Designing a minibinder against amphipod LAMTOR3

This site poses a problem of matching both backbone and grease. It offers a β-strand edge whose amides and carbonyls need hydrogen-bond partners, flanked by helices and loops rich in nonpolar side chains. The target was the Ragulator complex protein LAMTOR3 from Amphipoda, and the binder was an 81-residue miniprotein.

Target sequence: MSMRKYVQSLLDNTPGLLAIVITDKDGVLILKVCSKDNPELSQRSSYVAPFASASDQASKLGLGRNQTIVCLYDKFQVVSMNKGNVHMHFVGVATGNTGDFLTMDSQLEPIMPSLEELVNVVRSQGDVL

Starting binder: NSFDLPGPQVMIFIGEDKDGKAVFVIQNDDGELISVDAEEFLKYLKRKSKSLKIQVYNALKASKKTSPETLKAVEESIKNS

Backbone model:
Amino acid sequence: MSMRKYVQSLLDNTPGLLAIVITDKDGVLILKVCSKDNPELSQRSSYVAPFASASDQASKLGLGRNQTIVCLYDKFQVVSMNKGNVHMHFVGVATGNTGDFLTMDSQLEPIMPSLEELVNVVRSQGDVL
Amino acid sequence: NSFDLPGPQVMIFIGEDKDGKAVFVIQNDDGELISVDAEEFLKYLKRKSKSLKIQVYNALKASKKTSPETLKAVEESIKNS
């Protein structure tokens, strides 16, 4: 099963989840899957920048490295995580079960070696500069 | 980007420090993200809708990183809405 299919299946099997976005630590997109009902999310990246800034600030406050940030909006919530060498963002409806979203990183654990390899490939394609 | 939201109403940091306790971050009137203690967070939350307070309660409870005292105070804020 491809990595994209694995991550898409996690999304499809999690009630209220709209998108899973995985980036490197600099915010470069590695993998993104979206609910079939919300194709506009495929083009959105604004939730990535707030996590990077907030994570930097949390580190300066001594909160550790594997930080999780929950952002609550009117109609949506975003659970963002730092895991290994990637950032993960789980976008859900506001009424979704935040507890389910907070545990999504463990369900990605089986593909973490493949995700880290993909980060290396993406970085090598960008290193020409 | 087409998925435009106003800034988040609430941000909750869940640290990986020794105590593992949640840290509250809010957006102040100038639009800056600031870290606040539970007392200041509760004052901020008091101005928010009942539905947002319920979302906050559920998020804090699910995280298991918030003191029982803080959870009870949020619950009381919901009841007083």
């Amino acid at each position: 099963m491809s990595m994209r299919k694995y991550v898409q299946s996690l999304l499809d099997n999690t009630p209220g989840l709209l998108a899973i976005v995985i980036t490197d630590k600099d915010g470069v997109l590695i993998l993104k899957v979206c609910s079939k009902d919300n194709p506009e999310l495929s083009q959105r990246s604004s939730y990535v920048a707030p996590f990077a800034s907030a994570s930097d600030q949390a580190s300066k406050l001594g909160l550790g490295r594997n930080q999780t940030i929950v952002c609550l909006y009117d109609k949506f919530q975003v659970v963002s995580m730092n895991k290994g060498n990637v950032h993960m963002h789980f976008v859900g409806v506001a009424t979704g079960n935040t507890g389910d979203f907070l545990t999504m990183d463990s369900q990605l654990e089986p593909i973490m070696p493949s995700l880290e390899e993909l980060v290396n490939v993406v970085r090598s394609q960008g290193d020409v500069l | 980007n087409s998925f435009d939201l106003p800034g988040p109403q609430v941000m909750i940091f869940i640290g990986e420090d020794k105590d593992g306790k949640a840290v509250f971050v809010i957006q102040n009137d100038d639009g800056e993200l600031i870290s606040v203690d539970a007392e200041e967070f509760l004052k901020y939350l008091k101005r928010k809708s009942k539905s947002l307070k319920i979302q906050v309660y559920n998020a804090l409870k699910a995280s298991k990183k918030t003191s029982p005292e803080t959870l009870k105070a949020v619950e009381e804020s919901i009841k007083n809405s």

In the starting model, the binder's first strand paired with target residues Thr68, Val70 and Leu72. Its second helix lay near target Ala94 and Thr98, and its N-terminal loop rested against target Arg44. All structures were predicted, and each effect came from comparing modelled interfaces, with nothing measured. Every trial began from the best design so far, and every replacement was in the binder.

Trial 1. Glu16→Met and Asp17→Asn were made at the end of the first strand. Glu16 had a backbone hydrogen bond with target Leu63 and lay against Asn66, while Asp17 only grazed Gly62 and Leu63. Computed binding stayed about level, and neither was kept. Met16 just brushed Leu63 and Asn17 had no lasting contact, suggesting that this end of the strand contributed little.

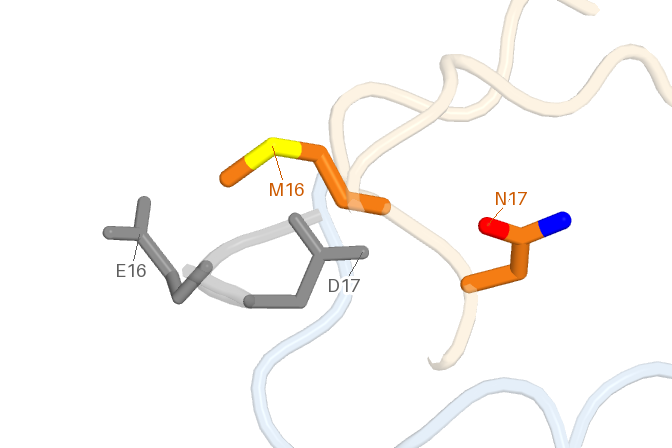
Glu16→Met and Asp17→Asn, with old side chains gray and new ones orange; target residues, blue in the close-ups, are too distant to appear here. These views use one predicted model apiece and draw its polar contacts as dashes; the text counts only contacts that most of the models share.

Trial 2. Phe3→Ile changed a loop residue resting on target Arg44, and Ile12→Pro changed a strand residue whose backbone paired with target Val70. The predicted loss was large, and the pair was dropped. The model could no longer place the binder reliably. Proline lacks an amide hydrogen and fits poorly within a sheet, making it the likelier cause, though it was not tested alone.

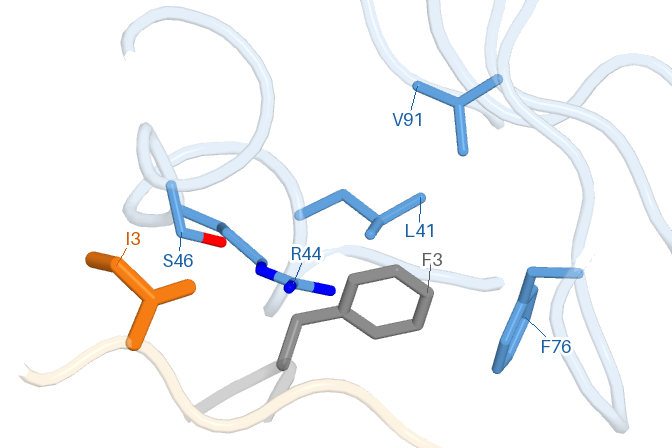
Phe3→Ile laid onto the earlier pose, with target Leu41, Arg44, Ser46, Phe76 and Val91.

Trial 3. Asn1→Asp altered the terminus, which skimmed target Gln43. Gln9→Trp altered a residue that paired with the backbone of target Leu72 and hydrogen-bonded to Asp74. By the model, this variant was less likely to bind, and it was set aside. Its pose was uncertain, so any explanation is tentative, but a bulky indole may have suited the polar surroundings of Asp74 poorly.

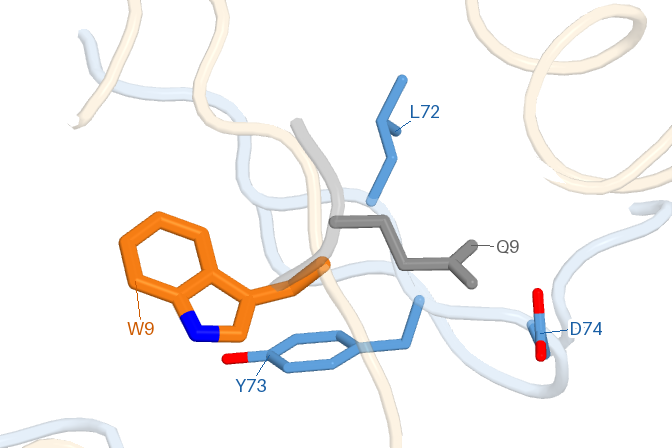
Gln9→Trp beside target Leu72, Tyr73 and Asp74.

Trial 4. Gln55→Arg was made in the second helix, where glutamine had leaned on target Ala94. The modelled interface improved, and this became the best design so far. Arg55 kept that contact, lay along Leu72 and hydrogen-bonded to the backbone of Tyr73 and Phe76. Its long stem probably covered nonpolar surface while delivering the guanidinium group to the target's carbonyls.

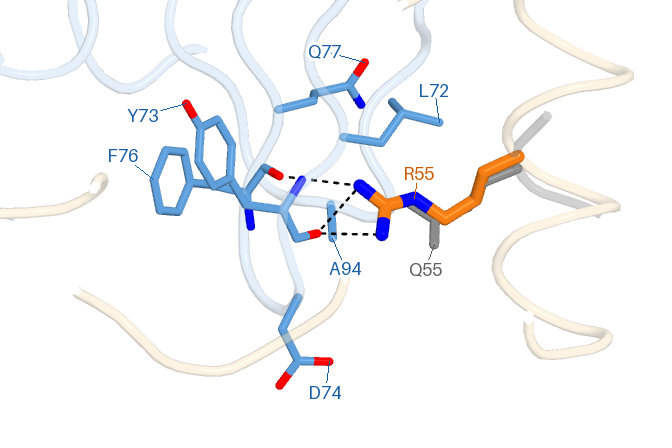
Gln55→Arg among target Leu72, Tyr73, Asp74, Phe76, Gln77 and Ala94.

Trial 5. Val23→Ala shortened a second-strand side chain that sat against target Leu63. Predicted affinity was essentially unchanged, and valine stayed. Alanine still reached Leu63, so valine's extra methyl groups apparently added little.

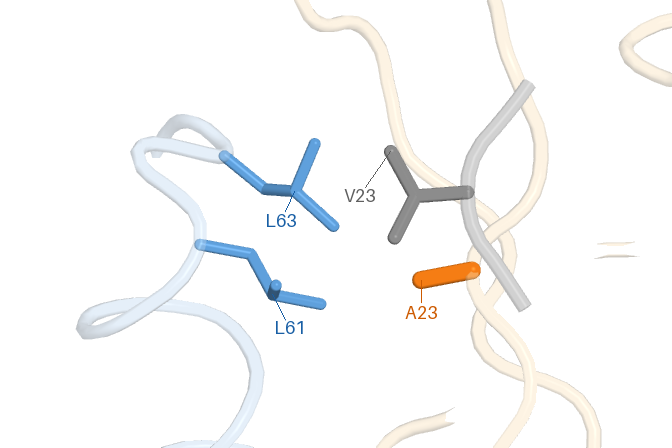
Val23→Ala near target Leu61 and Leu63.

Trial 6. Arg55→Lys exchanged one cation for another at the position touching target Leu72 and Ala94 and bonding to the Tyr73 and Phe76 backbone. Computed binding went down, so arginine was retained. Lysine made neither hydrogen bond and only brushed Leu72 and Ala94, and binder Leu33 lost contact with target Ala54. Charge alone seemed insufficient without arginine's reach and broad array of donors.

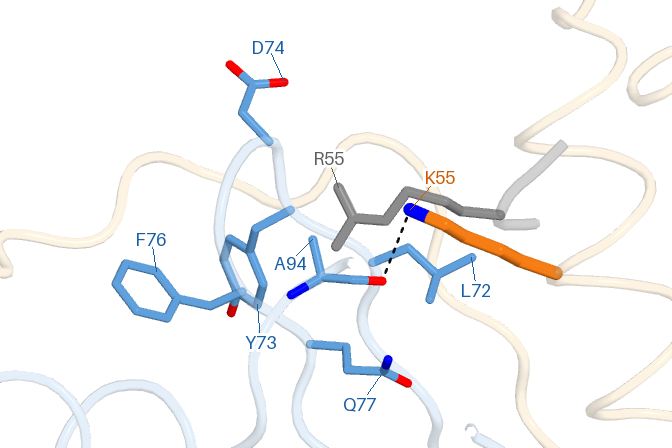
Arg55→Lys with target Leu72, Tyr73, Phe76 and Ala94.

Trial 7. Asn1→Asp was paired with Lys18→Arg. In the best design so far, Asn1 lay against target Arg44 and Lys18 was in faint contact with Gly62. The prediction hardly moved, and neither was adopted. Asp1 grazed Ser45, and Arg18 found no steady partner. Binder Gln9 gained a hydrogen bond to the target Asp74 backbone, while binder Ile14 left target Leu102. Tolerance of Asp1 here pointed to Trp9 as the likelier liability in trial 3.

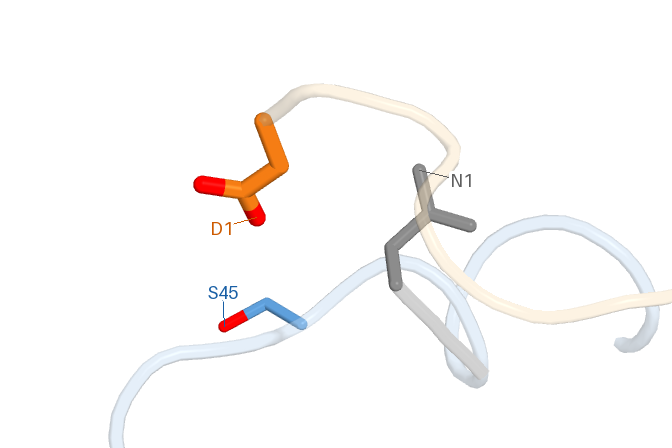
Asn1→Asp near target Ser45, with the old binder laid onto the new pose.

Trial 8. Asn1→Ser came with Ile14→Leu. Asn1 touched target Arg44, while Ile14 paired with the Thr68 backbone and nestled against Thr68 and Leu102. There was no clear predicted gain or loss, and the variant was not kept. Ser1 had no stable contact, but Leu14 reproduced the interactions of isoleucine, suggesting that either branching pattern fitted.

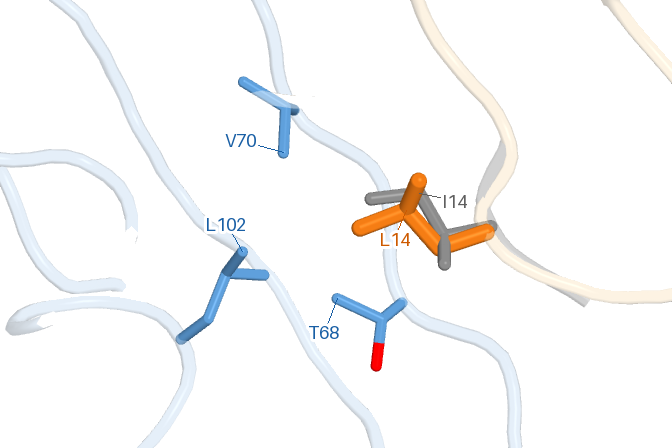
Ile14→Leu beside target Thr68, Val70 and Leu102.

Trial 9. Leu5→Pro replaced a loop residue lying on target Phe76, and Arg55→Tyr replaced the helix residue bonded to the Tyr73 and Phe76 backbone. The modelled interface deteriorated sharply, and both were discarded. No dependable pose emerged. Tyrosine could not have copied the guanidinium's bonding pattern, and proline may have distorted the loop, but their effects could not be separated.

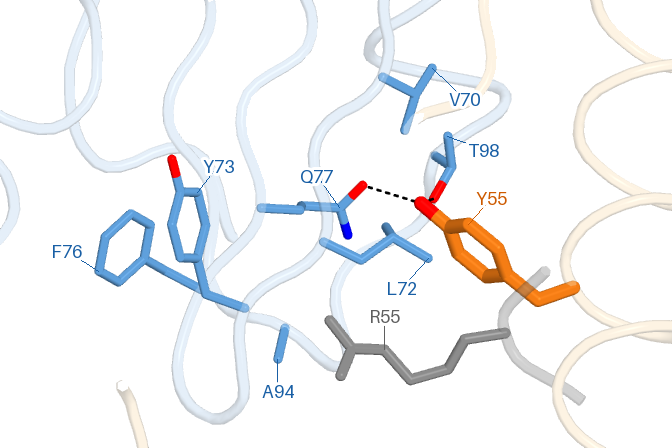
Arg55→Tyr with target Val70, Leu72, Tyr73, Phe76, Ala94 and Thr98.

Trial 10. Ala62→Gly removed a methyl group on the second helix that just reached target Gly99 and Leu102. The design was about as likely to bind, by the model, and alanine remained. Glycine made the same faint contacts, and binder Gln9 picked up a hydrogen bond to the target Asp74 backbone. The methyl group seemed dispensable.

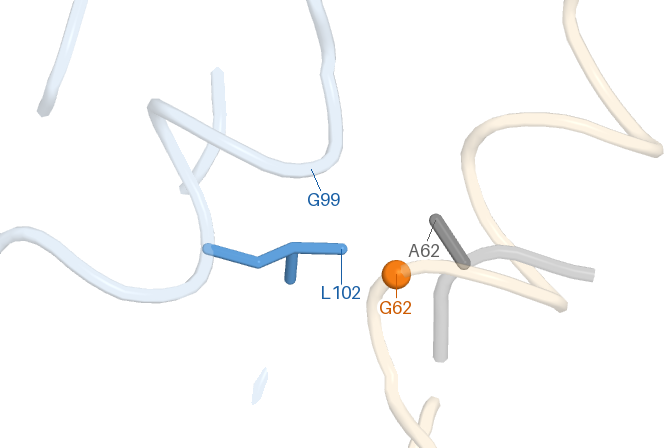
Ala62→Gly opposite target Gly99 and Leu102.

Trial 11. Ala59→Val enlarged a second-helix residue that lightly touched target Val70, Thr98 and Leu102. Predicted affinity was higher, and valine was carried forward alongside Arg55. Val59 settled against Val70 and Thr98, probably filling space that alanine had left open. Binder Ile12 also came to rest on target Leu72, and binder Gln9 bonded to the target Asp74 backbone.

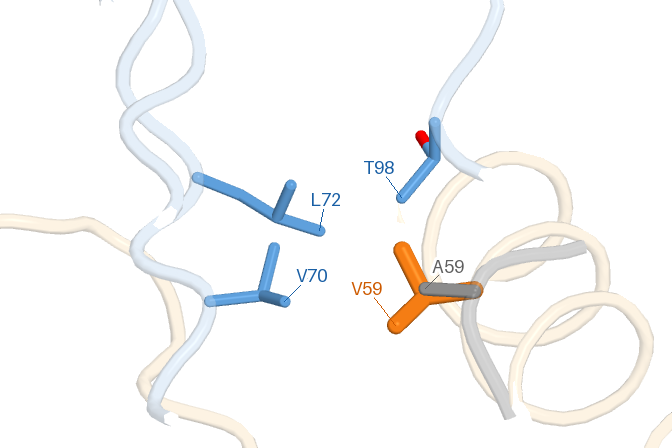
Ala59→Val with target Val70, Leu72 and Thr98.

Trial 12. Val25→Phe in the second strand was combined with Ser63→Glu in the second helix. The old residues had only skimmed target Leu63 and Leu102, respectively. The result was a predicted loss, and neither was kept. Phe25 reached Ala54, Gln57 and Ala58, Glu63 stayed marginal to Leu102, and binder Ile12 lost contact with target Leu72. The ring may have crowded the target helix, or the carboxylate may have been unwelcome near leucine.

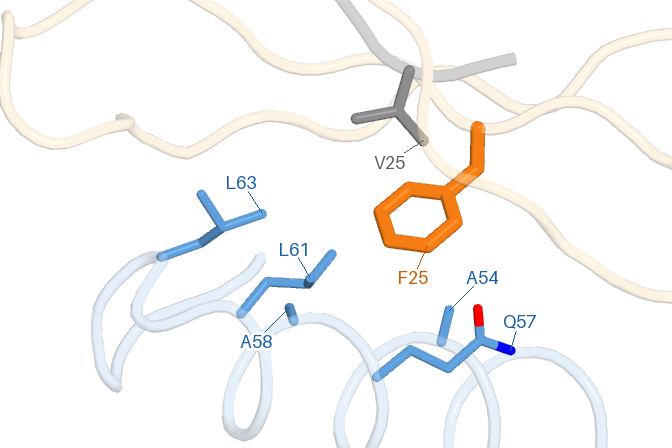
Val25→Phe among target Ala54, Gln57, Ala58, Leu61 and Leu63.

Trial 13. Ile14→Leu was tried with Glu16→Lys. Ile14 met target Thr68 through both backbone and side chain, whereas Glu16 had no steady contact in this model. Computed binding held roughly constant, and the best design so far stood. Leu14 kept the Thr68 interactions and added Leu102, Lys16 brushed Gly62 and Leu63, and binder Gln9 leaned on target Asp74. Position 16 was probably too peripheral for a charge reversal to matter.

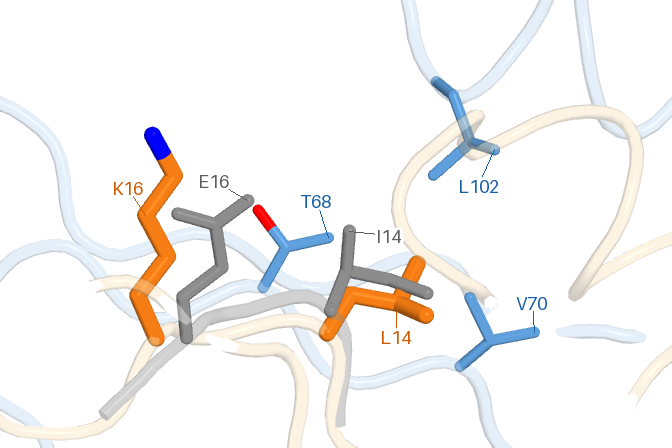
Ile14→Leu and Glu16→Lys, with target Thr68, Val70 and Leu102.

Trial 14. Val59→Phe put an aromatic ring where valine had fitted against target Val70 and Thr98. Predicted affinity was much lower, so valine stayed. Phe59 touched both residues and Leu102 as well, but binder Ile12 parted from target Leu72. Taken with the alanine comparison, this suggested a space big enough for valine, in which a ring disturbed the neighbouring fit.

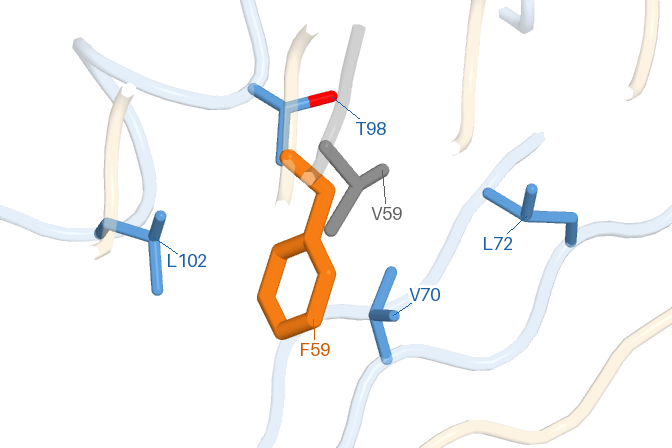
Val59→Phe against target Val70, Leu72, Thr98 and Leu102.

Trial 15. Leu52→Met changed a second-helix residue in contact with target Leu72. The modelled interface was about as good as before, and leucine was retained. Methionine covered Leu72 too, as might be expected from its similar size and greasiness. Binder Gln9 shifted its hydrogen bond from the backbone of target Asp74 to the side chain, and binder Ile12 lost its Leu72 contact.

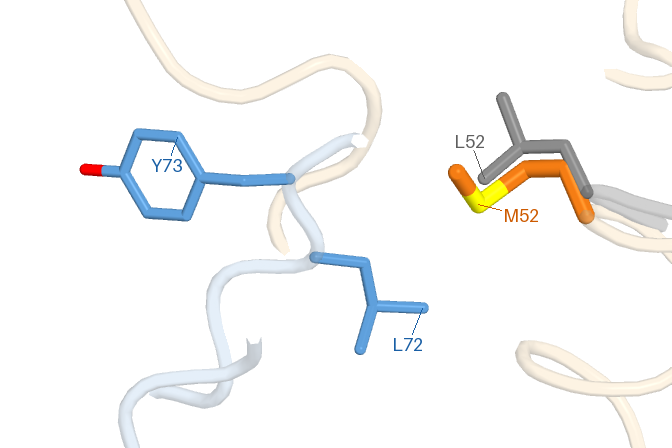
Leu52→Met near target Leu72 and Tyr73.

Trial 16. Ile12→Leu and Ile14→Gly both fell in the first strand. Ile12 paired with target Val70 and touched Leu72, while Ile14 paired with and lay against Thr68. Computed binding went down steeply, and the variant was dropped. Leu12 kept its backbone pairing but lost Leu72, and Gly14 lost its pairing and only grazed Thr68. Flexible glycine plausibly loosened the strand, although Leu12 may have shared the blame.

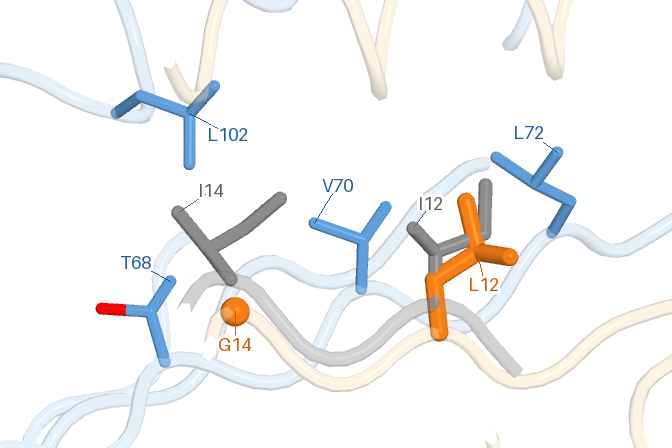
Ile12→Leu and Ile14→Gly beside target Thr68, Val70, Leu72 and Leu102.

Trial 17. Pro6→Asp in the N-terminal loop accompanied Val25→Leu in the second strand. The old residues made glancing contact with target Tyr73 and Leu63, respectively. The model found this variant more likely to bind, and both replacements were carried forward. Leu25 sat firmly on Leu63, while Asp6 had no steady partner. Leucine's longer reach offered the simplest explanation, but removing proline may also have helped the loop.

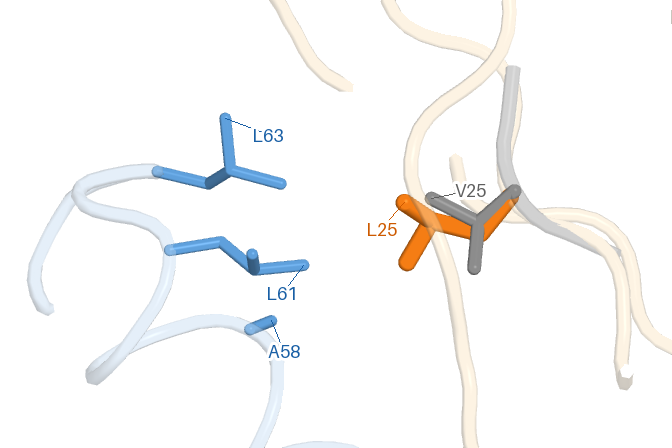
Val25→Leu with target Ala58, Leu61 and Leu63.

Trial 18. Phe3→Leu replaced a loop residue that now lay among target Leu41, Tyr73, Phe76, Val78 and Val91, with a backbone hydrogen bond to Ser46. Predicted affinity was much the same, and phenylalanine stayed. Leu3 retained only the Phe76 contact. The contacts did not explain why so much could be shed at so little cost.

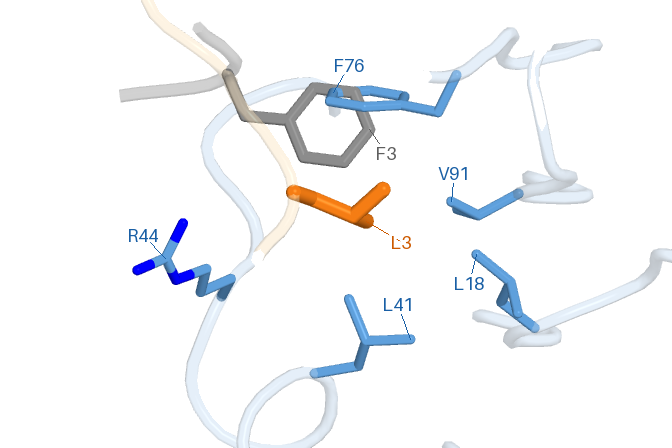
Phe3→Leu with target Leu18, Leu41, Arg44, Phe76 and Val91, the old binder laid onto the new pose.

Trial 19. Gly7→Glu altered a loop residue that skimmed target Tyr73. Phe13→Ala removed a first-strand ring lying against target Ala58, Leu63, Gln67 and Ile69. The pair brought a predicted gain and was kept. Glu7 still only skimmed Tyr73, and Ala13 lightly touched Ala58, Thr68 and Ile69. Binder Phe3 gained contact with target Glu40, and binder Leu5 lay on target Tyr47 and hydrogen-bonded through its backbone to Ser46. Binder Ile12 and Ile14 lost side-chain contact with target Leu72 and Thr68. Losing the ring may have let the binder settle differently, but neither replacement was isolated.

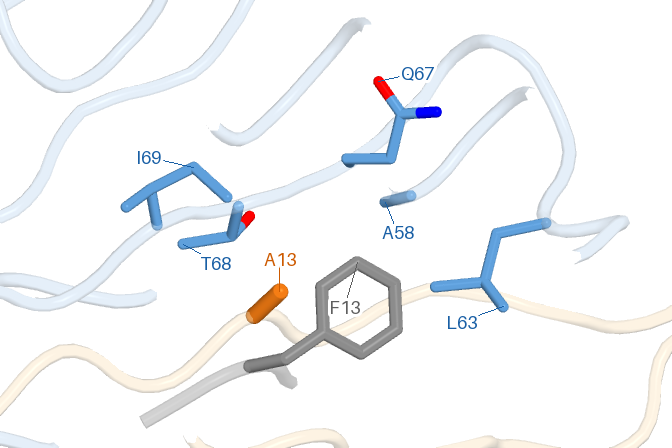
Phe13→Ala among target Ala58, Leu63, Gln67, Thr68 and Ile69.

The design from trial 19 was the best overall, carrying Pro6→Asp, Gly7→Glu, Phe13→Ala, Val25→Leu, Gln55→Arg and Ala59→Val. Its computed binding was far above that of the start, and its interface was modelled with confidence.

Final binder: NSFDLDEPQVMIAIGEDKDGKAVFLIQNDDGELISVDAEEFLKYLKRKSKSLKIRVYNVLKASKKTSPETLKAVEESIKNS

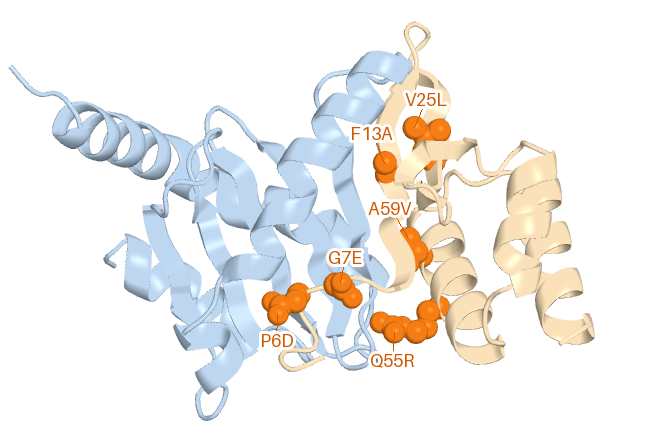
The final complex, with the target pale blue, the binder pale orange and side chains that differ from the start shown as orange spheres.

For this target, the predictions favored an unbroken binder strand, with positions 9, 10, 12 and 14 paired to the backbone of target Leu72, Val70 and Thr68. Isoleucine at 12 and isoleucine or leucine at 14 suited it. The clearest side-chain preferences were on the second helix: arginine at 55, reaching the backbone of target Tyr73 and Phe76, and valine at 59, over target Val70. Leucine or methionine served at 52.

Around that core, the favored design placed Leu25 on target Ala58, Leu61 and Leu63, with a small residue at 13 and Met11 against target Ala54, Ile69 and Cys71. Its loop laid Leu5 on target Tyr47, Tyr73 and Phe76 and bonded Asp6 to target Ser46, though neither contact was tested alone. Binder positions 1, 3, 16 to 18, 23 and 62 tolerated change.

The predictions argued most directly against lysine at 55 and phenylalanine at 59. Paired replacements also warned against proline or glycine within the pairing strand and, less firmly, against proline at 5, glutamate at 63 and large rings at 9, 25 or 55. Overall, the model favored side chains sized to their space over those that simply touched more of the target.